# Nanobody mutations at the surface of a PadR family regulator

The target was a PadR family transcriptional regulator from a Candidatus Bathyarchaeota archaeon.

Target sequence: MKPELKPTVQERSLKAFLDLAILCALTDHPMTGYEINRLFLKKHRIFIGPSTIYSKLTSMERKGWIECIRNKAGRVYGLTEKGRKIAAKMADITREIQGFIRIMLKCRD

Starting nanobody, numbered sequentially along the chain: QVQLQESGGGLVQAGGSLRLSCAASGRTFSLKAMGWFRQAPGKEREFVATIFLKGGYTYYTDSVKGRFTISRDNAKNTVYLQMNSLKPDDTAVYYCAAGPITYAGAPKPRWYDYWGQGTQVTVSS

Predicted starting complex, target first:
Amino acid sequence: MKPELKPTVQERSLKAFLDLAILCALTDHPMTGYEINRLFLKKHRIFIGPSTIYSKLTSMERKGWIECIRNKAGRVYGLTEKGRKIAAKMADITREIQGFIRIMLKCRD
Amino acid sequence: QVQLQESGGGLVQAGGSLRLSCAASGRTFSLKAMGWFRQAPGKEREFVATIFLKGGYTYYTDSVKGRFTISRDNAKNTVYLQMNSLKPDDTAVYYCAAGPITYAGAPKPRWYDYWGQGTQVTVSS
């Protein structure tokens, strides 16, 4: 029996906020895209396709949030000072997201 | 709260090797990066090498790549700088630095909260 492929609410949410989730993952130490995906699998039981991870990493690098350190392990990413400042605001960002989602999904009245 | 102690400096002829050590003590559980800076007479302190304590990734300034290797001993909170193929231009006071935050990009002294007293490395022709 093949498992159902429909995404869960958790998987859809991780994908929707993937840039923020990657910022949080990188606050502790630099990682490759592979290590980031392994962290999401271990912590959240969610697999994100490699192309999706690397596309997001590319866009975050262009925004100046992360930078490639370039190491023998391949492309290793860490937070820039700009990325660290955004990560420091994560509690406020989370509250804004929660507030908006409650309004957006309020079906009665 | 964190104390850093360098050792291993000295006088060596060009082409020779030295190994610097930096032992961290105190509240070391908060440290996430350790590295080495150096300062030659009349010059500004410049970055040499760093290691990220989780993941073990390393980063070097271009002038020491292939000659210097930074490493660590997790059990002792000690970081080493193996310096091979030394040149007179490597003559400087070498400072150990450590901090609780990791950053990408060219390392800056202000990213590191704790500093050692320095150890002299002199490379003669």
């Amino acid at each position: 029996m093949k498992p159902e492929l429909k995404p869960t609410v958790q998987e859809r949410s991780l994908k929707a906020f993937l840039d923020l989730a990657i910022l949080c993952a990188l606050t502790d130490h630099p990682m490759t895209g592979y290590e980031i995906n392994r962290l999401f699998l271990k912590k959240h039981r969610i697999f994100i396709g490699p192309s999706t991870i690397y596309s997001k990493l590319t866009s975050m690098e262009r925004k100046g949030w992360i930078e490639c350190i370039r190491n023998k392990a391949g492309r290793v990413y860490g937070l820039t000072e700009k990325g660290r400042k955004i990560a420091a605001k994560m509690a406020d960002i989370t509250r804004e997201i929660q507030g908006f989602i409650r309004i957006m999904l309020k079906c009665r009245d | 709260q964190v104390q850093l102690q360098e050792s291993g400096g000295g006088l060596v002829q060009a082409g020779g090797s030295l190994r610097l050590s930096c032992a961290a003590s105190g509240r070391t559980f908060s440290l996430k990066a350790m590295g080495w800076f150096r300062q030659a007479p009349g010059k500004e302190r410049e970055f040499v090498a760093t290691i990220f304590l989780k993941g073990g990734y390393t980063y070097y300034t271009d002038s020491v790549k292939g000659r210097f290797t930074i490493s660590r001993d997790n059990a002792k909170n000690t970081v080493y700088l193996q310096m091979n193929s030394l040149k007179p231009d490597d003559t400087a006071v070498y400072y150990c630095a450590a901090g609780p935050i990791t950053y990408a990009g060219a390392p800056k002294p202000r990213w590191y909260d704790y500093w050692g007293q320095g150890t002299q490395v002199t490379v003669s022709s």

All structures and binding effects described here were predicted by computation, and none was measured in the laboratory.

## CDR1 and CDR2 at target D28, P30 and I69

The first variant introduced Y59W into CDR2 of the nanobody, where the tyrosine had rested against target I69. Predicted affinity following Y59W turned out lower than that of the parent sequence, meaning the best design so far, which here was the starting nanobody. The variant could not be placed reliably on the target, so its contacts were unknown. The larger indole ring may have been hard to accommodate beside I69, and the mutation was dropped.

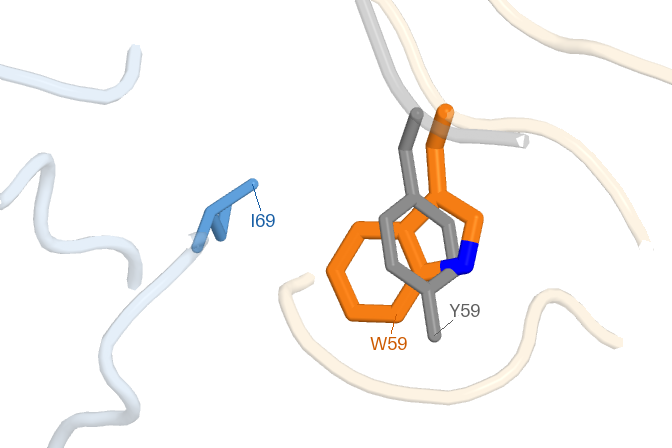
Y59W beside target I69, with the old side chain in gray, the new one in orange and the target in blue. Throughout, dashed lines are the polar contacts of just the one model drawn; only those that persist from model to model count as bonds in the text.

K54N changed a CDR2 lysine that formed a salt bridge with target D28 and lay against H29. The mutation was expected to weaken binding greatly, and it was not kept. No dependable model of the complex emerged. Asparagine is short and neutral, so it may have given up the charge pair while also being too small to cover H29.

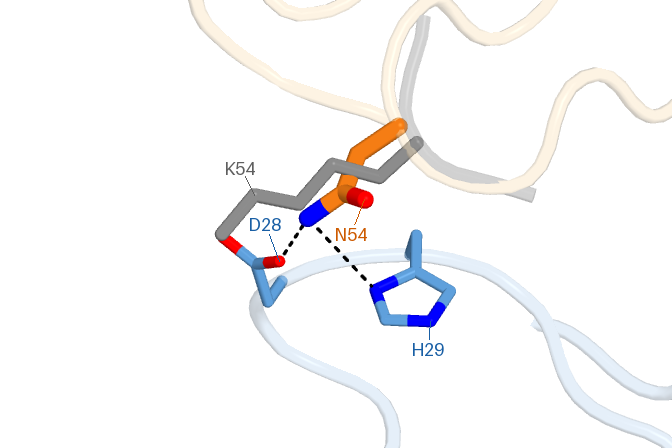
K54N with target D28 and H29.

Y57H altered a CDR2 tyrosine that touched target P30 and V76 and hydrogen bonded to E35. For this variant, computed affinity declined, and tyrosine was retained. The binding geometry was uncertain, but a smaller, more polar ring would plausibly cover the nonpolar proline and valine less well and fall short of E35.

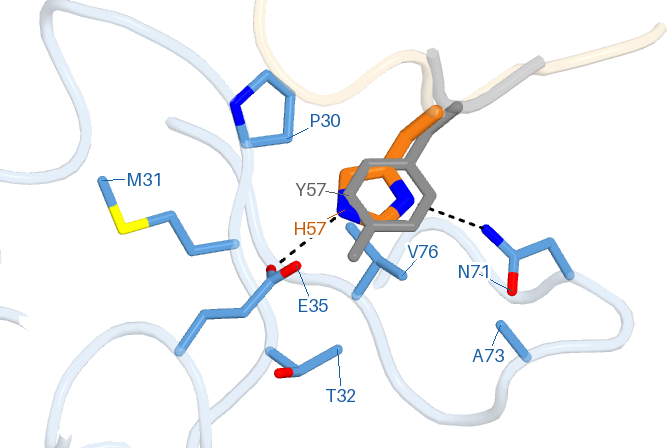
Y57H among target residues including P30, E35 and V76.

In CDR1, K32I replaced a lysine that both leaned on target D28 and paired with its charge. Modelled affinity after this mutation was far lower, and the parent sequence stood. Although the complex was too uncertain to inspect, the chemistry suggested a cause: isoleucine would put a hydrocarbon next to a carboxylate that had previously had a positive partner.

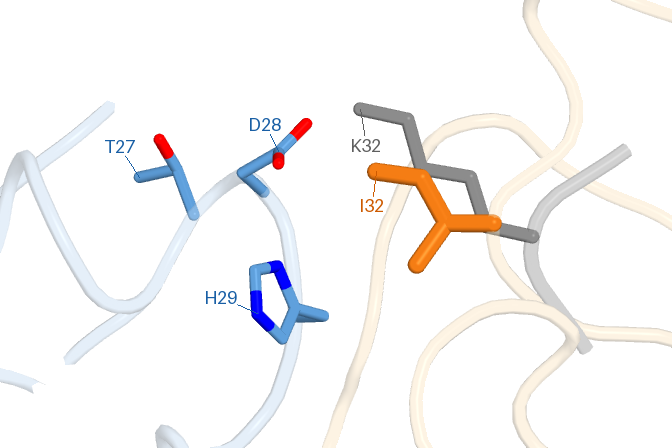
K32I with target T27, D28 and H29.

Y57V returned to the nanobody tyrosine that spanned target P30, V76 and E35. It was predicted to weaken binding severely and was discarded, with no trustworthy arrangement of the two proteins found. Valine is nonpolar but short, and has neither a ring nor a hydroxyl. Since histidine had cost less, a broad side chain with some reach seemed to matter more here than hydrophobicity alone.

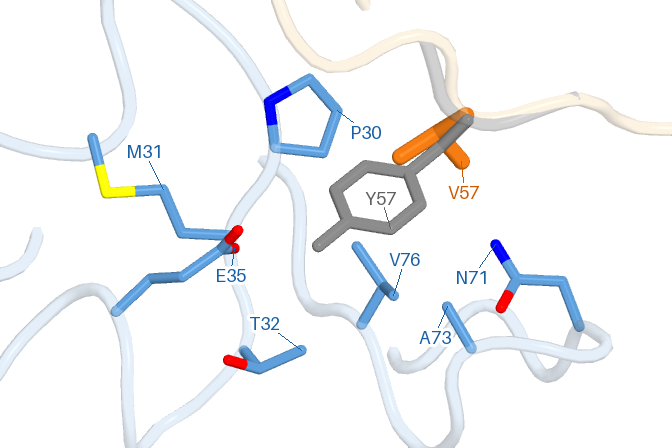
Y57V among target residues including P30, E35 and V76.

## The surface from target P30 and I69 to E81 and R84

R110K exchanged one basic residue for another in CDR3, where the arginine formed a salt bridge with target E81. The computed affinity of this variant fell, so arginine stayed. Its position on the target remained unresolved. Because the positive charge was preserved, the loss may have reflected the longer reach of arginine or its flat guanidinium group, which can engage both oxygens of a carboxylate.

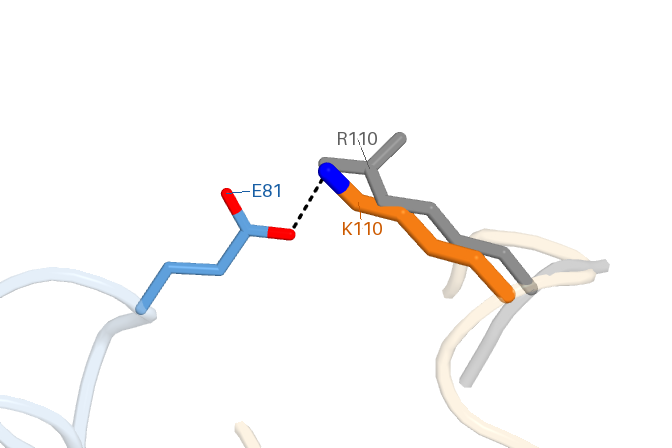
R110K opposite target E81.

F52R placed arginine at a CDR2 position where phenylalanine had nestled against target P30 and I69. Predicted affinity following F52R proved much lower, and the mutation was rejected. The modelling did not settle on a credible complex. A charged group between these nonpolar side chains would probably have shed water without finding a partner to compensate.

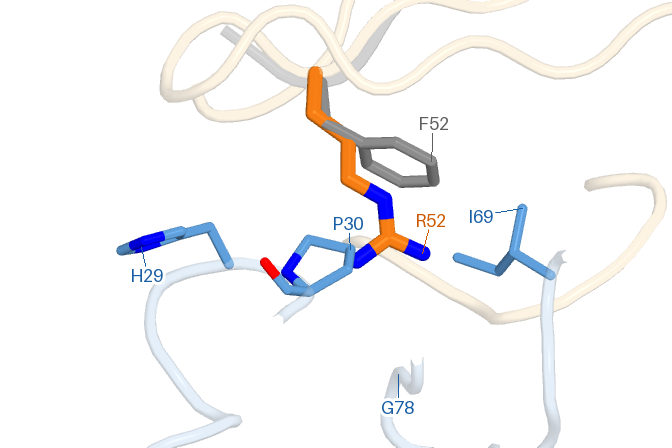
F52R, laid onto the pose of the parent sequence, with target H29, P30, I69 and G78.

Y103W enlarged a CDR3 aromatic residue that lay along target E81 and R84. It was expected to weaken binding substantially and was not carried forward. With no reliable structure to examine, the cause could only be inferred. The fused rings of tryptophan may have fitted poorly against these helical residues, in a space that suited the narrower tyrosine.

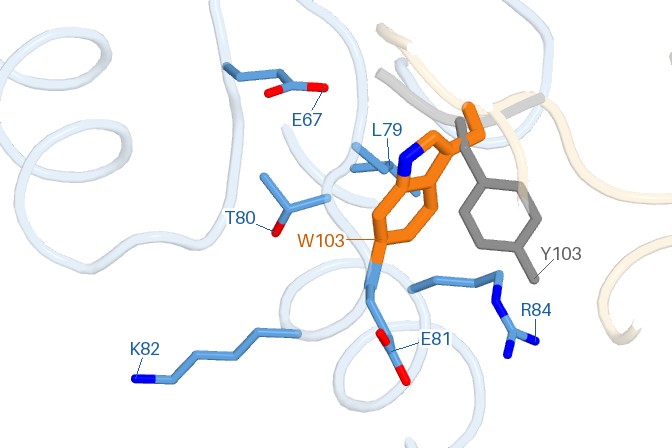
Y103W with target residues including L79, E81 and R84.

A104H changed a CDR3 alanine that sat against target E67, I69 and G78, while its backbone hydrogen bonded to the backbone of L79. For this variant, modelled affinity dropped sharply, and alanine was kept. The bound arrangement was again in doubt. Backbone pairing holds two chains close together, so an imidazole ring probably lacked room and may have pushed the loop away from the target strand.

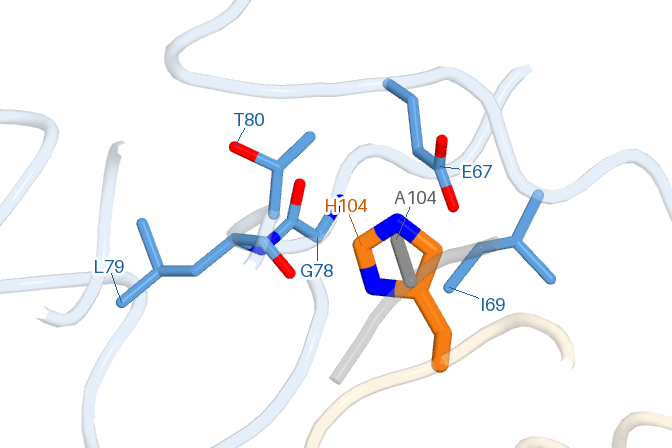
A104H with target E67, I69, G78, L79 and T80.

Y103S shortened the nanobody side chain that covered target E81 and R84. Computed affinity came out far lower, leaving the starting nanobody as the parent sequence. No convincing complex was obtained. Serine keeps a hydroxyl but lacks the ring that had lain against these long side chains. Together with Y103W, this suggested that the position needed a surface close to tyrosine in size and shape.

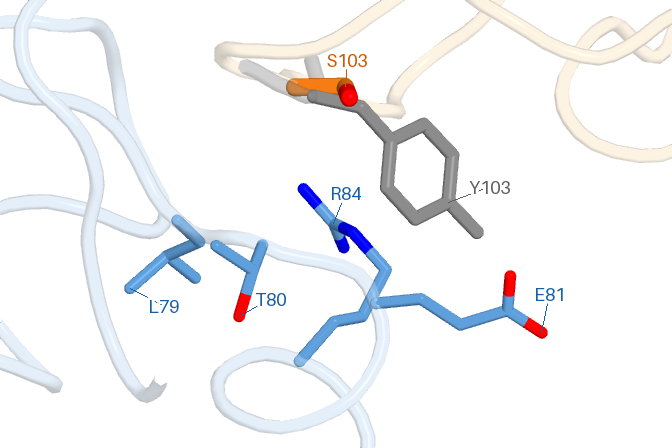
Y103S with target L79, T80, E81 and R84.

## Nanobody positions 102 and 59

T102Y replaced a CDR3 threonine that hydrogen bonded to target R84 through both its side chain and its backbone. The mutation was predicted to improve binding greatly, and this variant became the parent sequence. The tyrosine kept the backbone bond to R84 and gave up the side-chain one. Its ring settled among target L26, D28, H29, P30, G78 and R84, and its hydroxyl hydrogen bonded to the backbone of L26 and L79. The likely explanation was that it filled a recess that threonine had left largely empty, while satisfying polar backbone groups within it.

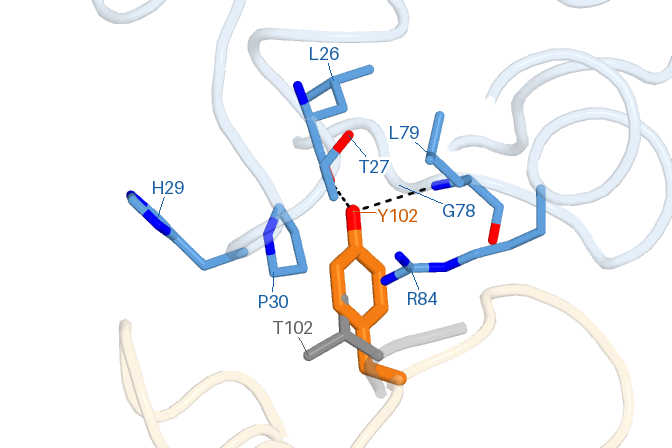
T102Y among target L26, T27, H29, P30, G78, L79 and R84.

Y59R was made in the T102Y background, where nanobody Y59 no longer had any consistent contact with the target. The predicted affinity of this variant held roughly steady, and the parent sequence was unchanged. The arginine did form a salt bridge with target E67. At the edge of the interface, such a pair may gain little more than it costs to strip water from the charges and restrain a flexible side chain.

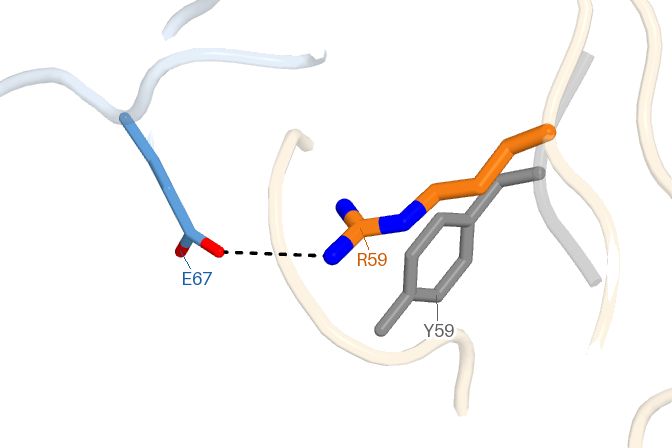
Y59R beside target E67.

Y102D substituted aspartate for the nanobody tyrosine that occupied the recess by target P30, G78 and R84 and bonded to the backbone of L26 and L79. Modelled affinity following Y102D turned out far lower, and tyrosine was retained. The variant had no well-defined binding mode. Aspartate was probably too short to fill the recess, and its negative charge would have sat near target D28 and backbone carbonyls, a cost that nearby R84 apparently could not offset.

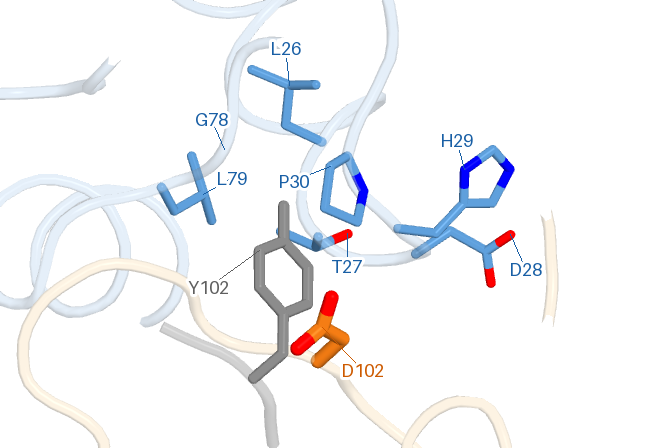
Y102D among target residues including L26, D28, P30, G78 and L79.

## CDR2 and CDR3 around target H29, P30 and R84

K54Y changed the CDR2 lysine that still paired with target D28 and touched H29. It was expected to improve binding, and it joined T102Y in the parent sequence. The tyrosine lost the salt bridge but stayed against H29, while nanobody Y57 gained contacts with target I69 and R70. A ring may have covered the histidine better, or allowed CDR2 to settle differently. The charge at position 54 was therefore dispensable in this background, where nanobody K32 was also available to D28. The poor showing of K54N may have owed more to its small size, although it had been tested before T102Y.

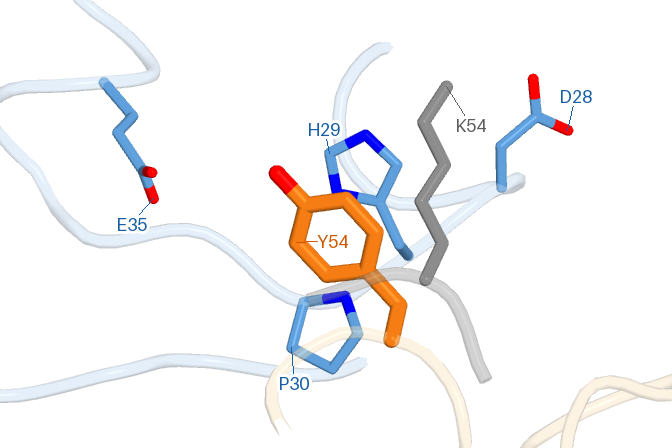
K54Y with target D28, H29, P30 and E35.

F52I exchanged the CDR2 phenylalanine that touched target P30 and I69 for a smaller, branched side chain. For this variant, computed affinity improved, and F52I was carried forward with K54Y and T102Y. Isoleucine kept the contact with P30 but no longer reached I69, so the contacts alone did not explain the gain. A compact nonpolar residue may simply have fitted more easily beside the new tyrosines. Unlike arginine, it preserved the hydrophobic character of the position.

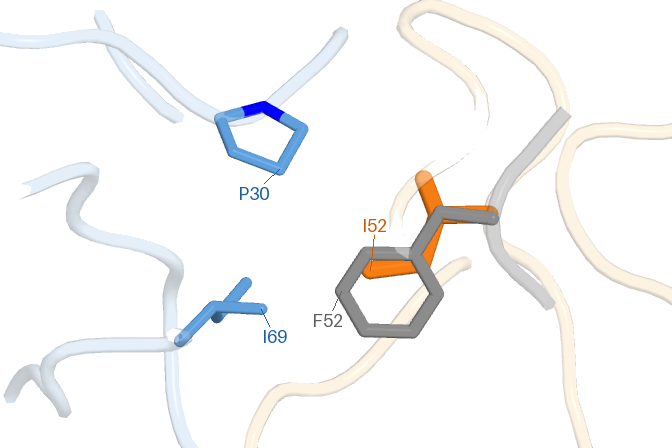
F52I with target P30 and I69.

Y102V put valine in place of the CDR3 tyrosine, which at this stage touched target D28, H29, P30, G78 and R84 and bonded to the backbone of L26 and L79. Predicted affinity was much lower after this mutation, and it was discarded. Valine kept only the contact with P30 and the hydrogen bond from its own backbone to R84. Nearby, nanobody A104 came against target E67, while Y57 lost touch with P30. Threonine, aspartate and valine had all fared far worse than tyrosine, which suggested that a short residue could not serve this recess, whatever its polarity.

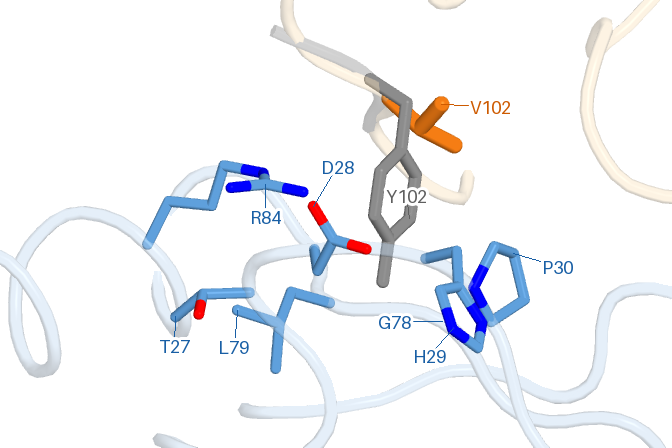
Y102V among target residues including D28, H29, P30, G78, L79 and R84.

I101E introduced a negative charge into CDR3, where isoleucine had rested on target R84. It was expected to leave binding about as it was, and it was not adopted. Glutamate maintained the contact with R84 and added a salt bridge, but nanobody K32 now lay close to that same arginine. Repulsion between these positive charges, together with the cost of desolvating the glutamate, may have cancelled the benefit.

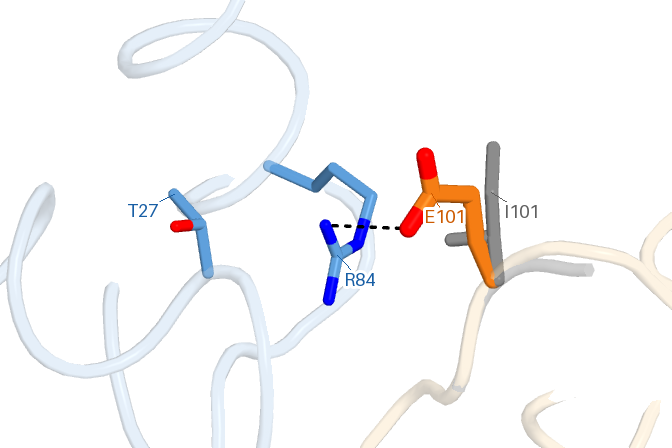
I101E with target T27 and R84.

## The interface as a whole

The best design carried F52I/K54Y/T102Y. It was predicted to bind far better than the starting nanobody, and its interface was modelled with confidence.

Final sequence: QVQLQESGGGLVQAGGSLRLSCAASGRTFSLKAMGWFRQAPGKEREFVATIILYGGYTYYTDSVKGRFTISRDNAKNTVYLQMNSLKPDDTAVYYCAAGPIYYAGAPKPRWYDYWGQGTQVTVSS

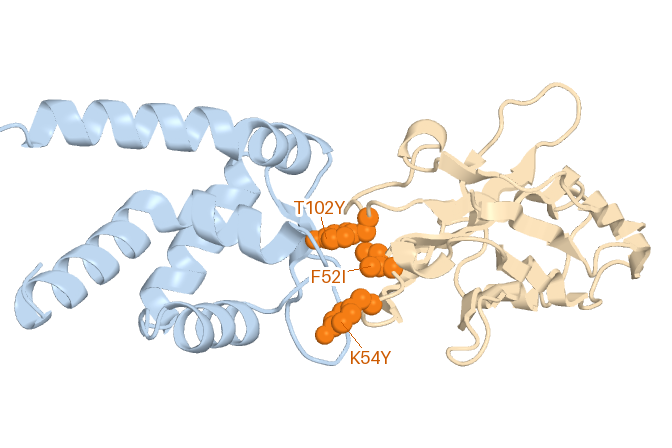
The whole final complex, with the target in pale blue, the nanobody in pale orange and the side chains that differ from the start as orange spheres.

The predictions favored, above all, a tyrosine at nanobody position 102, with its ring in the recess between target P30, G78 and R84 and its hydroxyl reaching the backbone of L26 and L79. Beside it, they favored tyrosine at 103 against target E81 and R84, and a small residue at 104, where the nanobody backbone paired with L79. Target E81 was served by arginine at 110, which was preferred to lysine, and by W111, which was never varied. Target D28 called for a positive partner at nanobody position 32. In CDR2, the preferred residues were a compact hydrophobic one at 52 against target P30, an aromatic one at 54 against H29, and tyrosine at 57 across P30, I69 and V76.

The predictions disfavored short side chains at nanobody positions 54, 57, 102 and 103, added bulk at 59, 103 and 104, a positive charge at 52 and a hydrophobic replacement at 32. New salt bridges from positions 59 and 101 brought no clear computed gain. On this target, the models rewarded a close fit around H29, P30 and the adjoining recess more than additional charge pairs.